# An antibody Fv against the FDX-ACB domain

Our target is the FDX-ACB domain of the phenylalanine–tRNA ligase beta subunit from Bacillus cereus.

Target sequence: PRFPSMTRDMAVVVTKETKAGEMKQVIAEAGGELLKDVTLFDLYEGEKMEEGKKSLAFSMTYFDAERTLTDEEVTEAHNRVLTTVEEKFGAELR

Starting Fv, with VH and VL each numbered sequentially: VH: QVQLQQSGPRLVRPSQTLSLTCAISGDSVSAKYQGWSWIRQSPSRGLEWLGRTRLYFEWLNDYAVSVKSRITVNPDTSRNQFTLQLNSVTPEDTALYYCARLDLHQGAFDIWGQGTLVTVSS VL: QSALTQPASVSGSPGQSITISCTGTSSNIGAYDYVSWYQQHPDKAPKVLLYEGDKRASGVSSRFSGSKSGNTASLTISGLQAEDQADYHCSSYASNSQWVFGGGTKLTVL

The predicted pose of the binder on its target:
């Protein structure tokens, strides 16, 4: 990339029925133009989880092709992602 | 340069516990975005993922359904290594065992150990 | 029985292109973008070629390419060379925290 990117993680606890692909799509939309990549990098359904729950971890990469982003605008976009995921999926942030 | 070096016995008797060690150089067993896995290979079953451990908030383990009741994968941060313990082995556990790093961003096993052929026999 | 199905063998002549298929289900290849391919020469550990279906690992020749459609992933090797003779394995994440492999494909370069 021609300009620096910023990466932020999000780890959530959701019901086992929650589809990671749908969540990834919602994340991409909520992050808007600055969010260029969303990667699910961990999924845990083992014995440490509450019954019926699983943990999903996403890595989000923010950048713009023409400029360097500020921490404030990336944080604002990332907070929009966190709020949207909480609201649409009942996700509990870790 | 990241390298994985395996060690452990090559012959194990039935009903005993198979124990293997994978030493890590050039990376940390606690590294963010990395998982530490065991995979075995036999002519009849091909490559078979057995389990992994990784640090994300806490140490988490995932095990293949086929061996879940008998397997433990443990990290050792002081020695920068991780181990495989497979209890109650039978001749069907005879295989070439690999340790491998799972790069969590890629979702791929990008670094492999040299392999250890373990025979389970009387 | 392998969770992912690959042909047992394929062959090609130097300079040709060949394609190896890897067919899974809607619970693995169909659901996730975490398909990877490995090359394994005799008596050697597997070496990653592709990840996320079509992205090449560092140092891997552009002759190796990948694609995915529905429940099937494909590895294509163009400009086939003698050193490409090896076993090829596919892998995918599967639901319930499982990782699965195909049965492997032996490529012979004739």
């Amino acid at each position: 990339p021609r300009f620096p990117s910023m990466t932020r993680d999000m780890a959530v606890v959701v019901t086992k029925e929650t589809k990671a692909g749908e969540m990834k799509q919602v994340i991409a939309e909520a992050g808007g133009e600055l969010l260029k990549d969303v990667t699910l990098f961990d999924l845990y359904e083992g014995e440490k989880m509450e019954e019926g729950k699983k943990s999903l971890a996403f890595s989000m990469t923010y950048f713009d092709a023409e400029r360097t982003l500020t921490d404030e605008e990336v944080t604002e976009a990332h907070n929009r992602v966190l709020t949207t995921v909480e609201e649409k999926f009942g996700a509990e942030l870790r | 340069q990241v390298q994985l070096q395996q060690s452990g016995p090559r012959l194990v008797r039935p009903s005993q516990t198979l124990s293997l060690t994978c030493a890590i150089s050039g990376d940390s067993v606690s590294a963010k975005y990395q998982g530490w896995s065991w995979i075995r290979q036999s002519p009849s079953r091909g490559l078979e993922w057995l389990g992994r451990t990784r640090l994300y908030f806490e140490w988490l383990n995932d095990y293949a359904v086929s061996v879940k009741s008998r397997i433990t994968v443990n990290p050792d941060t002081s020695r920068n290594q991780f181990t495989l313990q497979l209890n109650s082995v039978t001749p069907e556990d005879t295989a070439l065992y690999y340790c491998a790093r799972l790069d969590l961003h890629q979702g791929a096993f990008d670094i492999w150990g040299q392999g250890t052929l373990v025979t389970v026999s009387s | 029985q392998s969770a992912l199905t690959q042909p047992a063998s394929v062959s090609g002549s130097p300079g040709q292109s060949i394609t190896i298929s890897c067919t899974g289900t809607s619970s693995n290849i169909g659901a996730y973008d975490y398909v990877s391919w490995y090359q394994q020469h005799p008596d050697k550990a597997p070496k990653v070629l592709l990840y996320e279906g079509d992205k090449r690992a560092s140092g891997v020749s552009s002759r190796f390419s990948g694609s995915k459609s529905g429940n099937t992933a494909s590895l294509t090797i163009s400009g086939l060379q003698a050193e490409d003779q090896a076993d090829y394995h596919c892998s995918s994440y599967a639901s319930n925290s499982q990782w699965v492999f195909g049965g492997g494909t032996k490529l012979t370069v004739l």

Every structure and binding effect we discuss is computed rather than measured.

## The VH loops and target F41 to K48

We begin with VH R54E/L60Y/N61F/L104I, and predicted binding suffers badly. In the parent sequence, our best design so far, VH R54 forms a salt bridge with target D42 and a hydrogen bond to the target L43 backbone. Glutamate would put acid against acid, a plausible cause, but the variant cannot be placed reliably on the target.

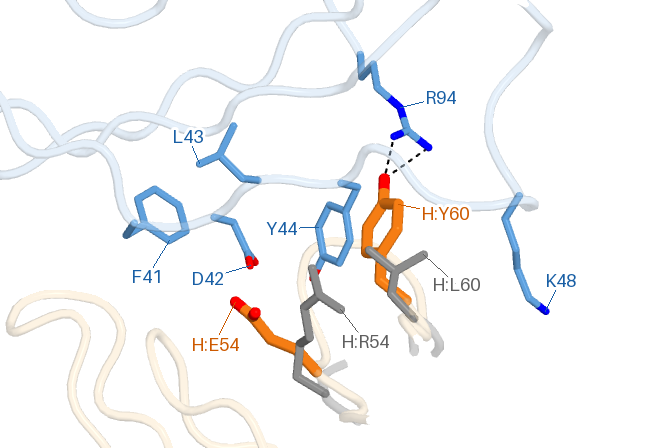
VH R54E/L60Y near target D42, L43 and Y44, with old side chains gray, new ones orange and target residues blue. Each close-up shows one of several predicted models, with close polar atoms joined by dashes; the text goes by what most predictions agree on, which may be fewer bonds.

Predicted affinity for the VH F57W/E58Q/N61W/L104Y variant goes down. In the parent sequence, VH F57 rests against target A11 and R94, while VH E58 pairs with target K48 and R94. Glutamine gives up that charge and the other substitutions add bulk. Without a dependable structure, we cannot separate these effects.

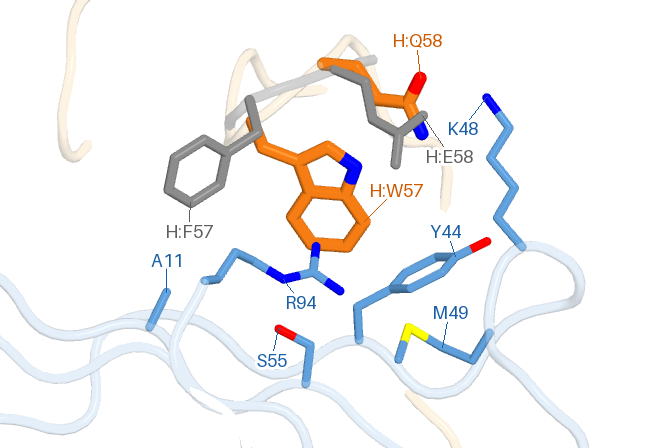
VH F57W/E58Q near target A11, K48 and R94.

Next comes VH R52K/L60F, whose computed affinity roughly matches the parent sequence. Lysine at VH 52 only grazes target D42, where arginine makes a salt bridge. Phenylalanine at VH 60 keeps target Y44 and reaches K48, and VH H105 gains a hydrogen bond to target S59. Gains and losses may cancel, and we keep the parent sequence.

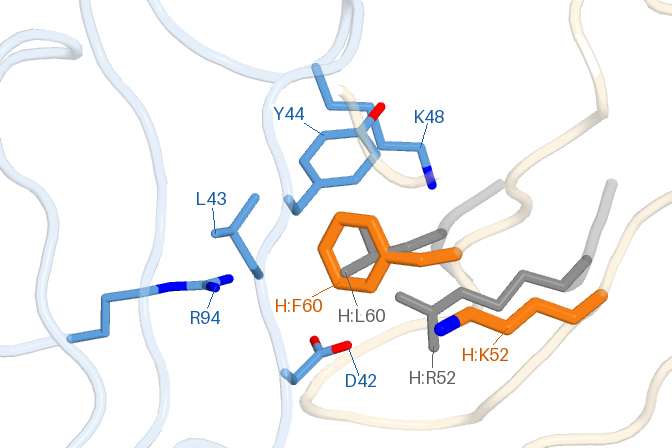
VH R52K/L60F near target D42, Y44 and K48.

We now compare VH R54I plus VL D33E with the parent sequence, and its modelled binding is far worse. No reliable complex emerges. VL D33E preserves the charge that pairs with target K24, whereas isoleucine can make neither polar contact of VH R54, so the lost arginine is the likelier cause.

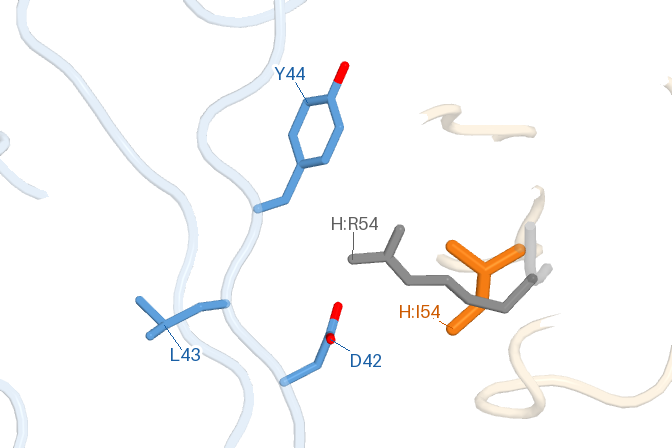
VH R54I near target D42, L43 and Y44.

With VH E58W/H105N, predicted binding is sharply down. Tryptophan cannot replace the salt bridges to target K48 and R94, and asparagine lacks the ring that VH H105 lays against target F41. Either loss could matter, since the variant's placement is uncertain.

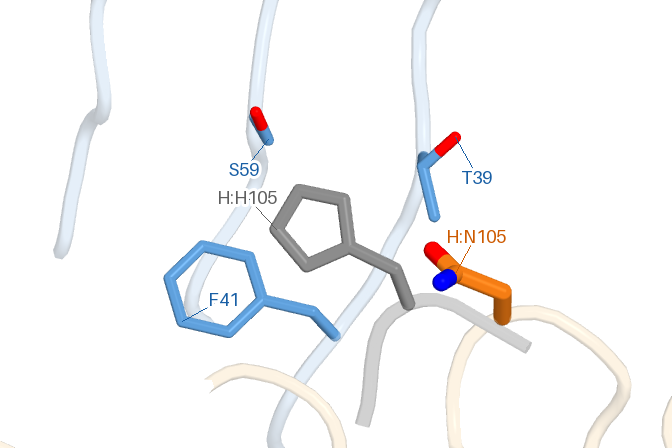
VH H105N near target T39, F41 and S59.

The next step, VH Y56F with VL N96G, is predicted to strengthen binding. The VH 56 ring still covers target A11, F41 and A57, and VL 96 keeps its backbone hydrogen bond to target E45. That nonpolar patch may prefer a ring without a hydroxyl, but the unchanged contacts do not explain the gain. Both substitutions enter the parent sequence.

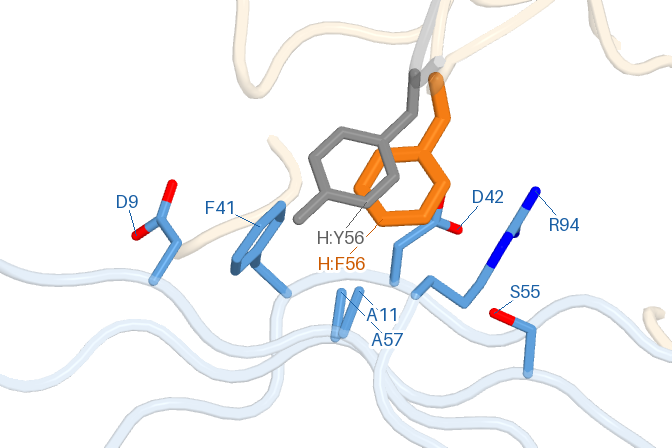
VH Y56F near target A11, F41 and A57.

## Around target F41 and its neighbors

As for VH Y33Q/L104I, predicted binding suffers heavily. VH Y33 hydrogen-bonds to target D9 and lies against both D9 and F41. Glutamine offers polar groups but no aromatic face, and isoleucine changes the shape presented to target F41. These remain inferences, as the variant has no trustworthy bound structure.

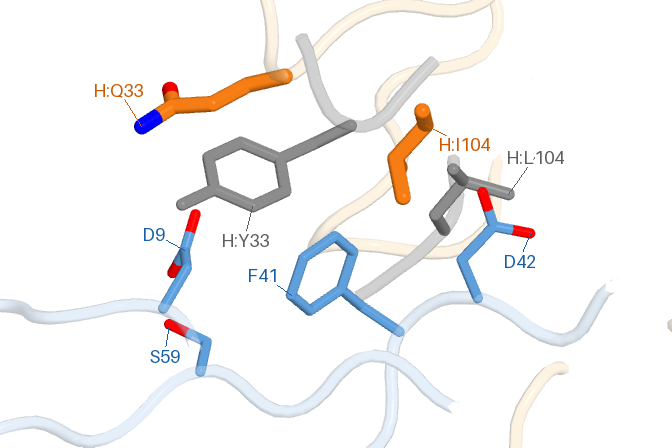
VH Y33Q/L104I near target D9, F41 and D42.

Predicted affinity for VH L104G/H105L goes up. Where leucine at VH 104 presses on target F41, glycine only brushes L40 and F41. At VH 105, leucine keeps histidine's contact with target F41 but not T39. Elsewhere, VH E58 settles against target K48 and VL Y93 gains a hydrogen bond to target E45. Less bulk at VH 104 may let the Fv seat better, though neither substitution is tested alone. We carry both forward.

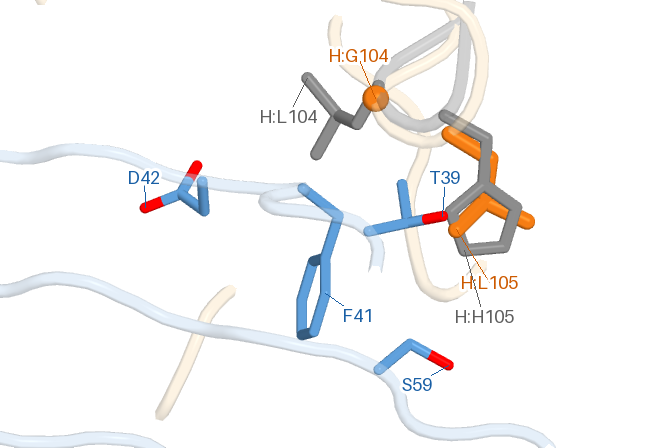
VH L104G/H105L near target T39, F41 and D42.

Now take VH Y33T/L60F/G104I with VL Y34R; computed affinity falls far below the parent sequence. Threonine loses the hold of VH Y33 on target D9 and F41, while isoleucine reaches target F41 and D42. VL R34 keeps the hydrogen bond to the target L40 backbone but loses tyrosine's packing, and VH F60 still meets target Y44. Despite new contacts elsewhere, the salt bridges from VH K32 to target D9 and VH R52 to target D42 disappear, suggesting a wider disturbance.

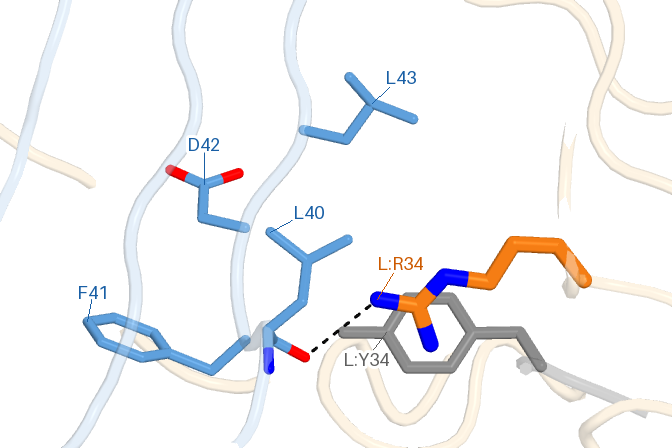
VL Y34R near target L40, F41 and L43.

Set against the parent sequence, VH G104E with VL Y32D is predicted to bind far worse. The glutamate puts a negative charge beside target D42, where glycine has none, and the aspartate gives up tyrosine's contact with target L43. The hydrogen bonds from VL Y93 and VL G96 to target E45 also go. Repulsion and lost packing probably both contribute.

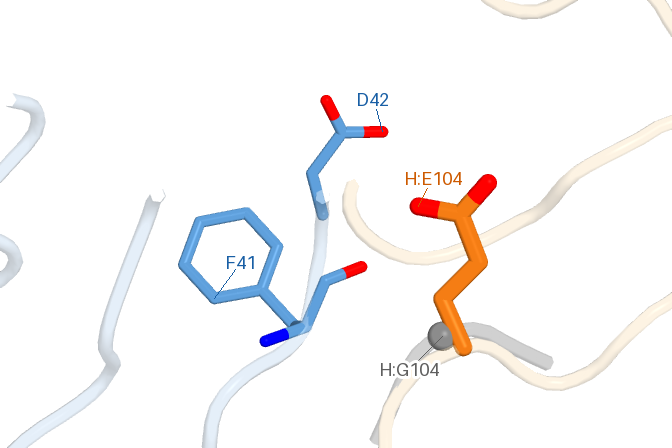
VH G104E near target F41 and D42.

## The VL loops and target L40 to E45

With VH R52P/N61L and VL Y34N/G96Y, expected binding is steeply down. Proline removes the charge that pairs with target D42 and constrains the backbone. Asparagine drops the ring lying on target L40 and L43, and tyrosine adds bulk beside target E45. We have no credible complex to tell us which matters most.

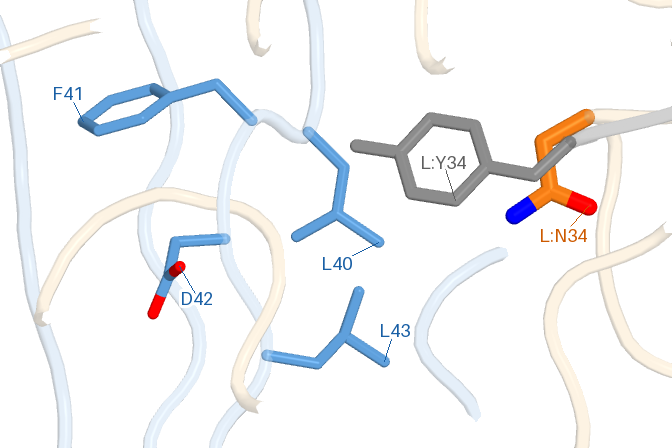
VL Y34N, laid onto the pose of the parent sequence, near target L40 and L43.

The following step, VH G104Y with VL Y93N, greatly weakens modelled binding. The new tyrosine meets target F41, but asparagine loses the contacts of VL Y93 with target L43 and E45. VL Y32 also leaves target L43, and VL Y34 stops packing against target L40. Filling the space at VH 104 apparently fails to offset these losses, and may help cause them.

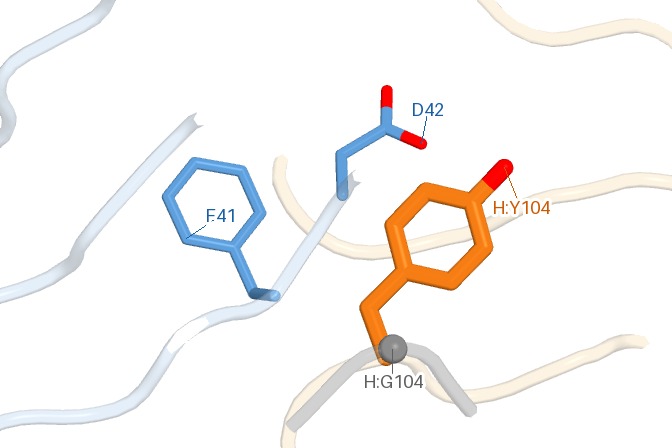
VH G104Y near target F41 and D42.

Turning to VL Y34N/G53V/Y93L/S95D, predicted binding improves. VL N34 sheds tyrosine's packing but keeps the hydrogen bond to the target L40 backbone. VL L93 stays on target L43 while giving up the bond to target E45. Around them, VL Y32 gains contact with target A20 and L40, and VL E52 forms a salt bridge with target K24, so the smaller side chains may let their neighbors approach.

VL 53 has no lasting contact before or after, and VL D95 puts a like charge near target E45, so not every substitution need be helping. All four join the parent sequence.

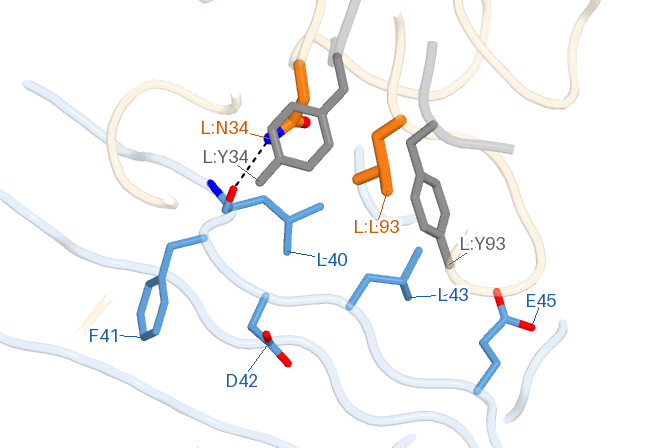
VL Y34N/Y93L near target L40, L43 and E45.

For VH Y33M with VL Y32R/G96L/S97I, predicted affinity goes down a long way. Two rings are removed, one from target D9 and F41, the other from target A20, L40 and L43. Bulky nonpolar residues also replace VL G96 and VL S97, which hydrogen-bond around target L43 and E45. Lost packing and crowding are both plausible, but the bound arrangement is unresolved.

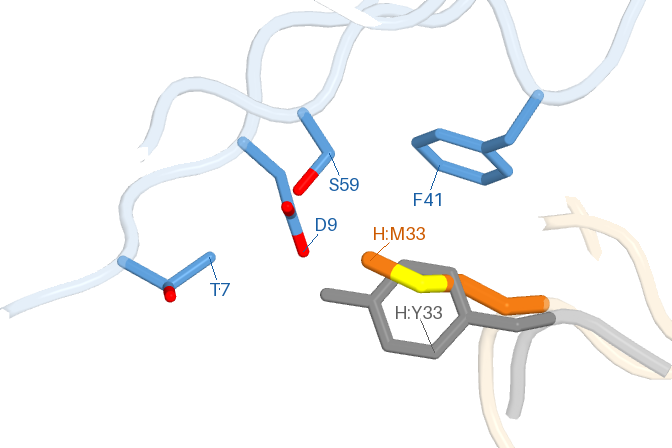
VH Y33M near target T7, D9 and F41.

## Target K24, T39 and the A11 patch

Consider VH E58G with VL E52L; computed affinity is about level with the parent sequence, which we retain. The substitutions remove salt bridges to target K48 and K24, and VL K55 loses its bridge to target D37. In exchange, VL L52 meets target T39 and VH L105 meets target F41. Either the new packing compensates, or these bridges contribute little, as is common for charges exposed to water.

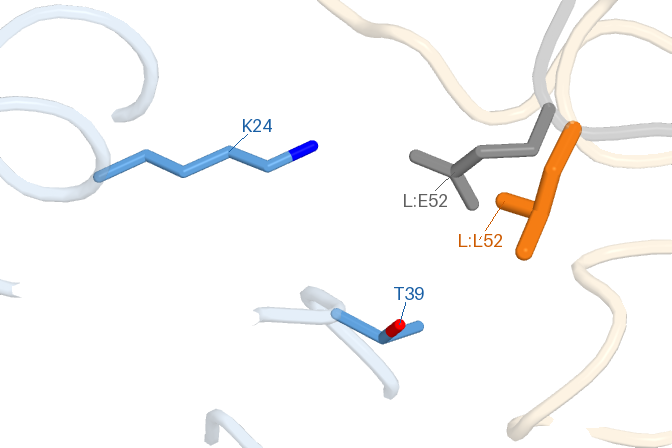
VL E52L near target K24 and T39.

We compare VH F56Y plus VL N34F with the parent sequence, and its predicted binding is far worse. VL F34 lies against target T39 and L40 but cannot donate the hydrogen bond to the L40 backbone. VH Y56 keeps target A11, F41 and A57 but loses D42, and VL K55 parts from target D37. The missing hydrogen bond is a plausible cause, though the restored hydroxyl at VH 56 may share the blame.

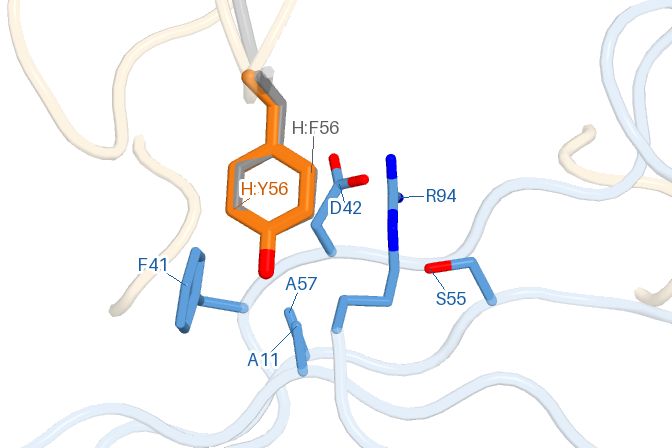
VH F56Y near target A11, F41, D42 and A57.

## The whole interface

The best design carries VH Y56F/L104G/H105L and VL Y34N/G53V/Y93L/S95D/N96G, and it is predicted to bind far better than the start.

Its sequence: VH: QVQLQQSGPRLVRPSQTLSLTCAISGDSVSAKYQGWSWIRQSPSRGLEWLGRTRLFFEWLNDYAVSVKSRITVNPDTSRNQFTLQLNSVTPEDTALYYCARLDGLQGAFDIWGQGTLVTVSS VL: QSALTQPASVSGSPGQSITISCTGTSSNIGAYDNVSWYQQHPDKAPKVLLYEVDKRASGVSSRFSGSKSGNTASLTISGLQAEDQADYHCSSLADGSQWVFGGGTKLTVL

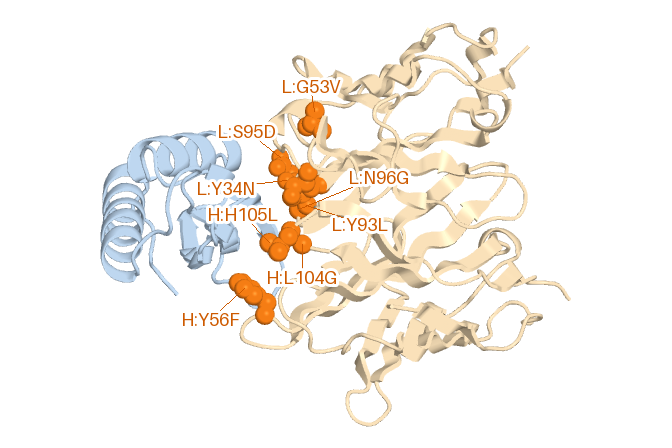
The final complex, with the target pale blue, the binder pale orange and side chains that differ from the start as orange spheres.

So what does this target want? Remembering that our substitutions always come in groups, the predictions favor positive charge facing its aspartates: VH K32 at target D9, and VH R52 and VH R54 at target D42. They favor aromatic rings around target F41 and A11, supplied by VH Y33, VH F56 and VH F57, with glycine and leucine at VH 104 and 105. Target Y44 accepts leucine and apparently phenylalanine at VH 60.

On the VL side, they favor VL Y32 across target A20, L40 and L43, a nonpolar contact from VL 93 to target L43, and a hydrogen-bond donor at VL 34 for the target L40 backbone. Small residues at VL 96 and 97 suit the stretch around target E45. The salt bridges from VH E58 and VL E52 look more negotiable.

The predictions disfavor variants that put an acid beside target D42, replace VH R54 or VH Y33, restore bulk at VH 104, or leave the target L40 backbone without its hydrogen bond.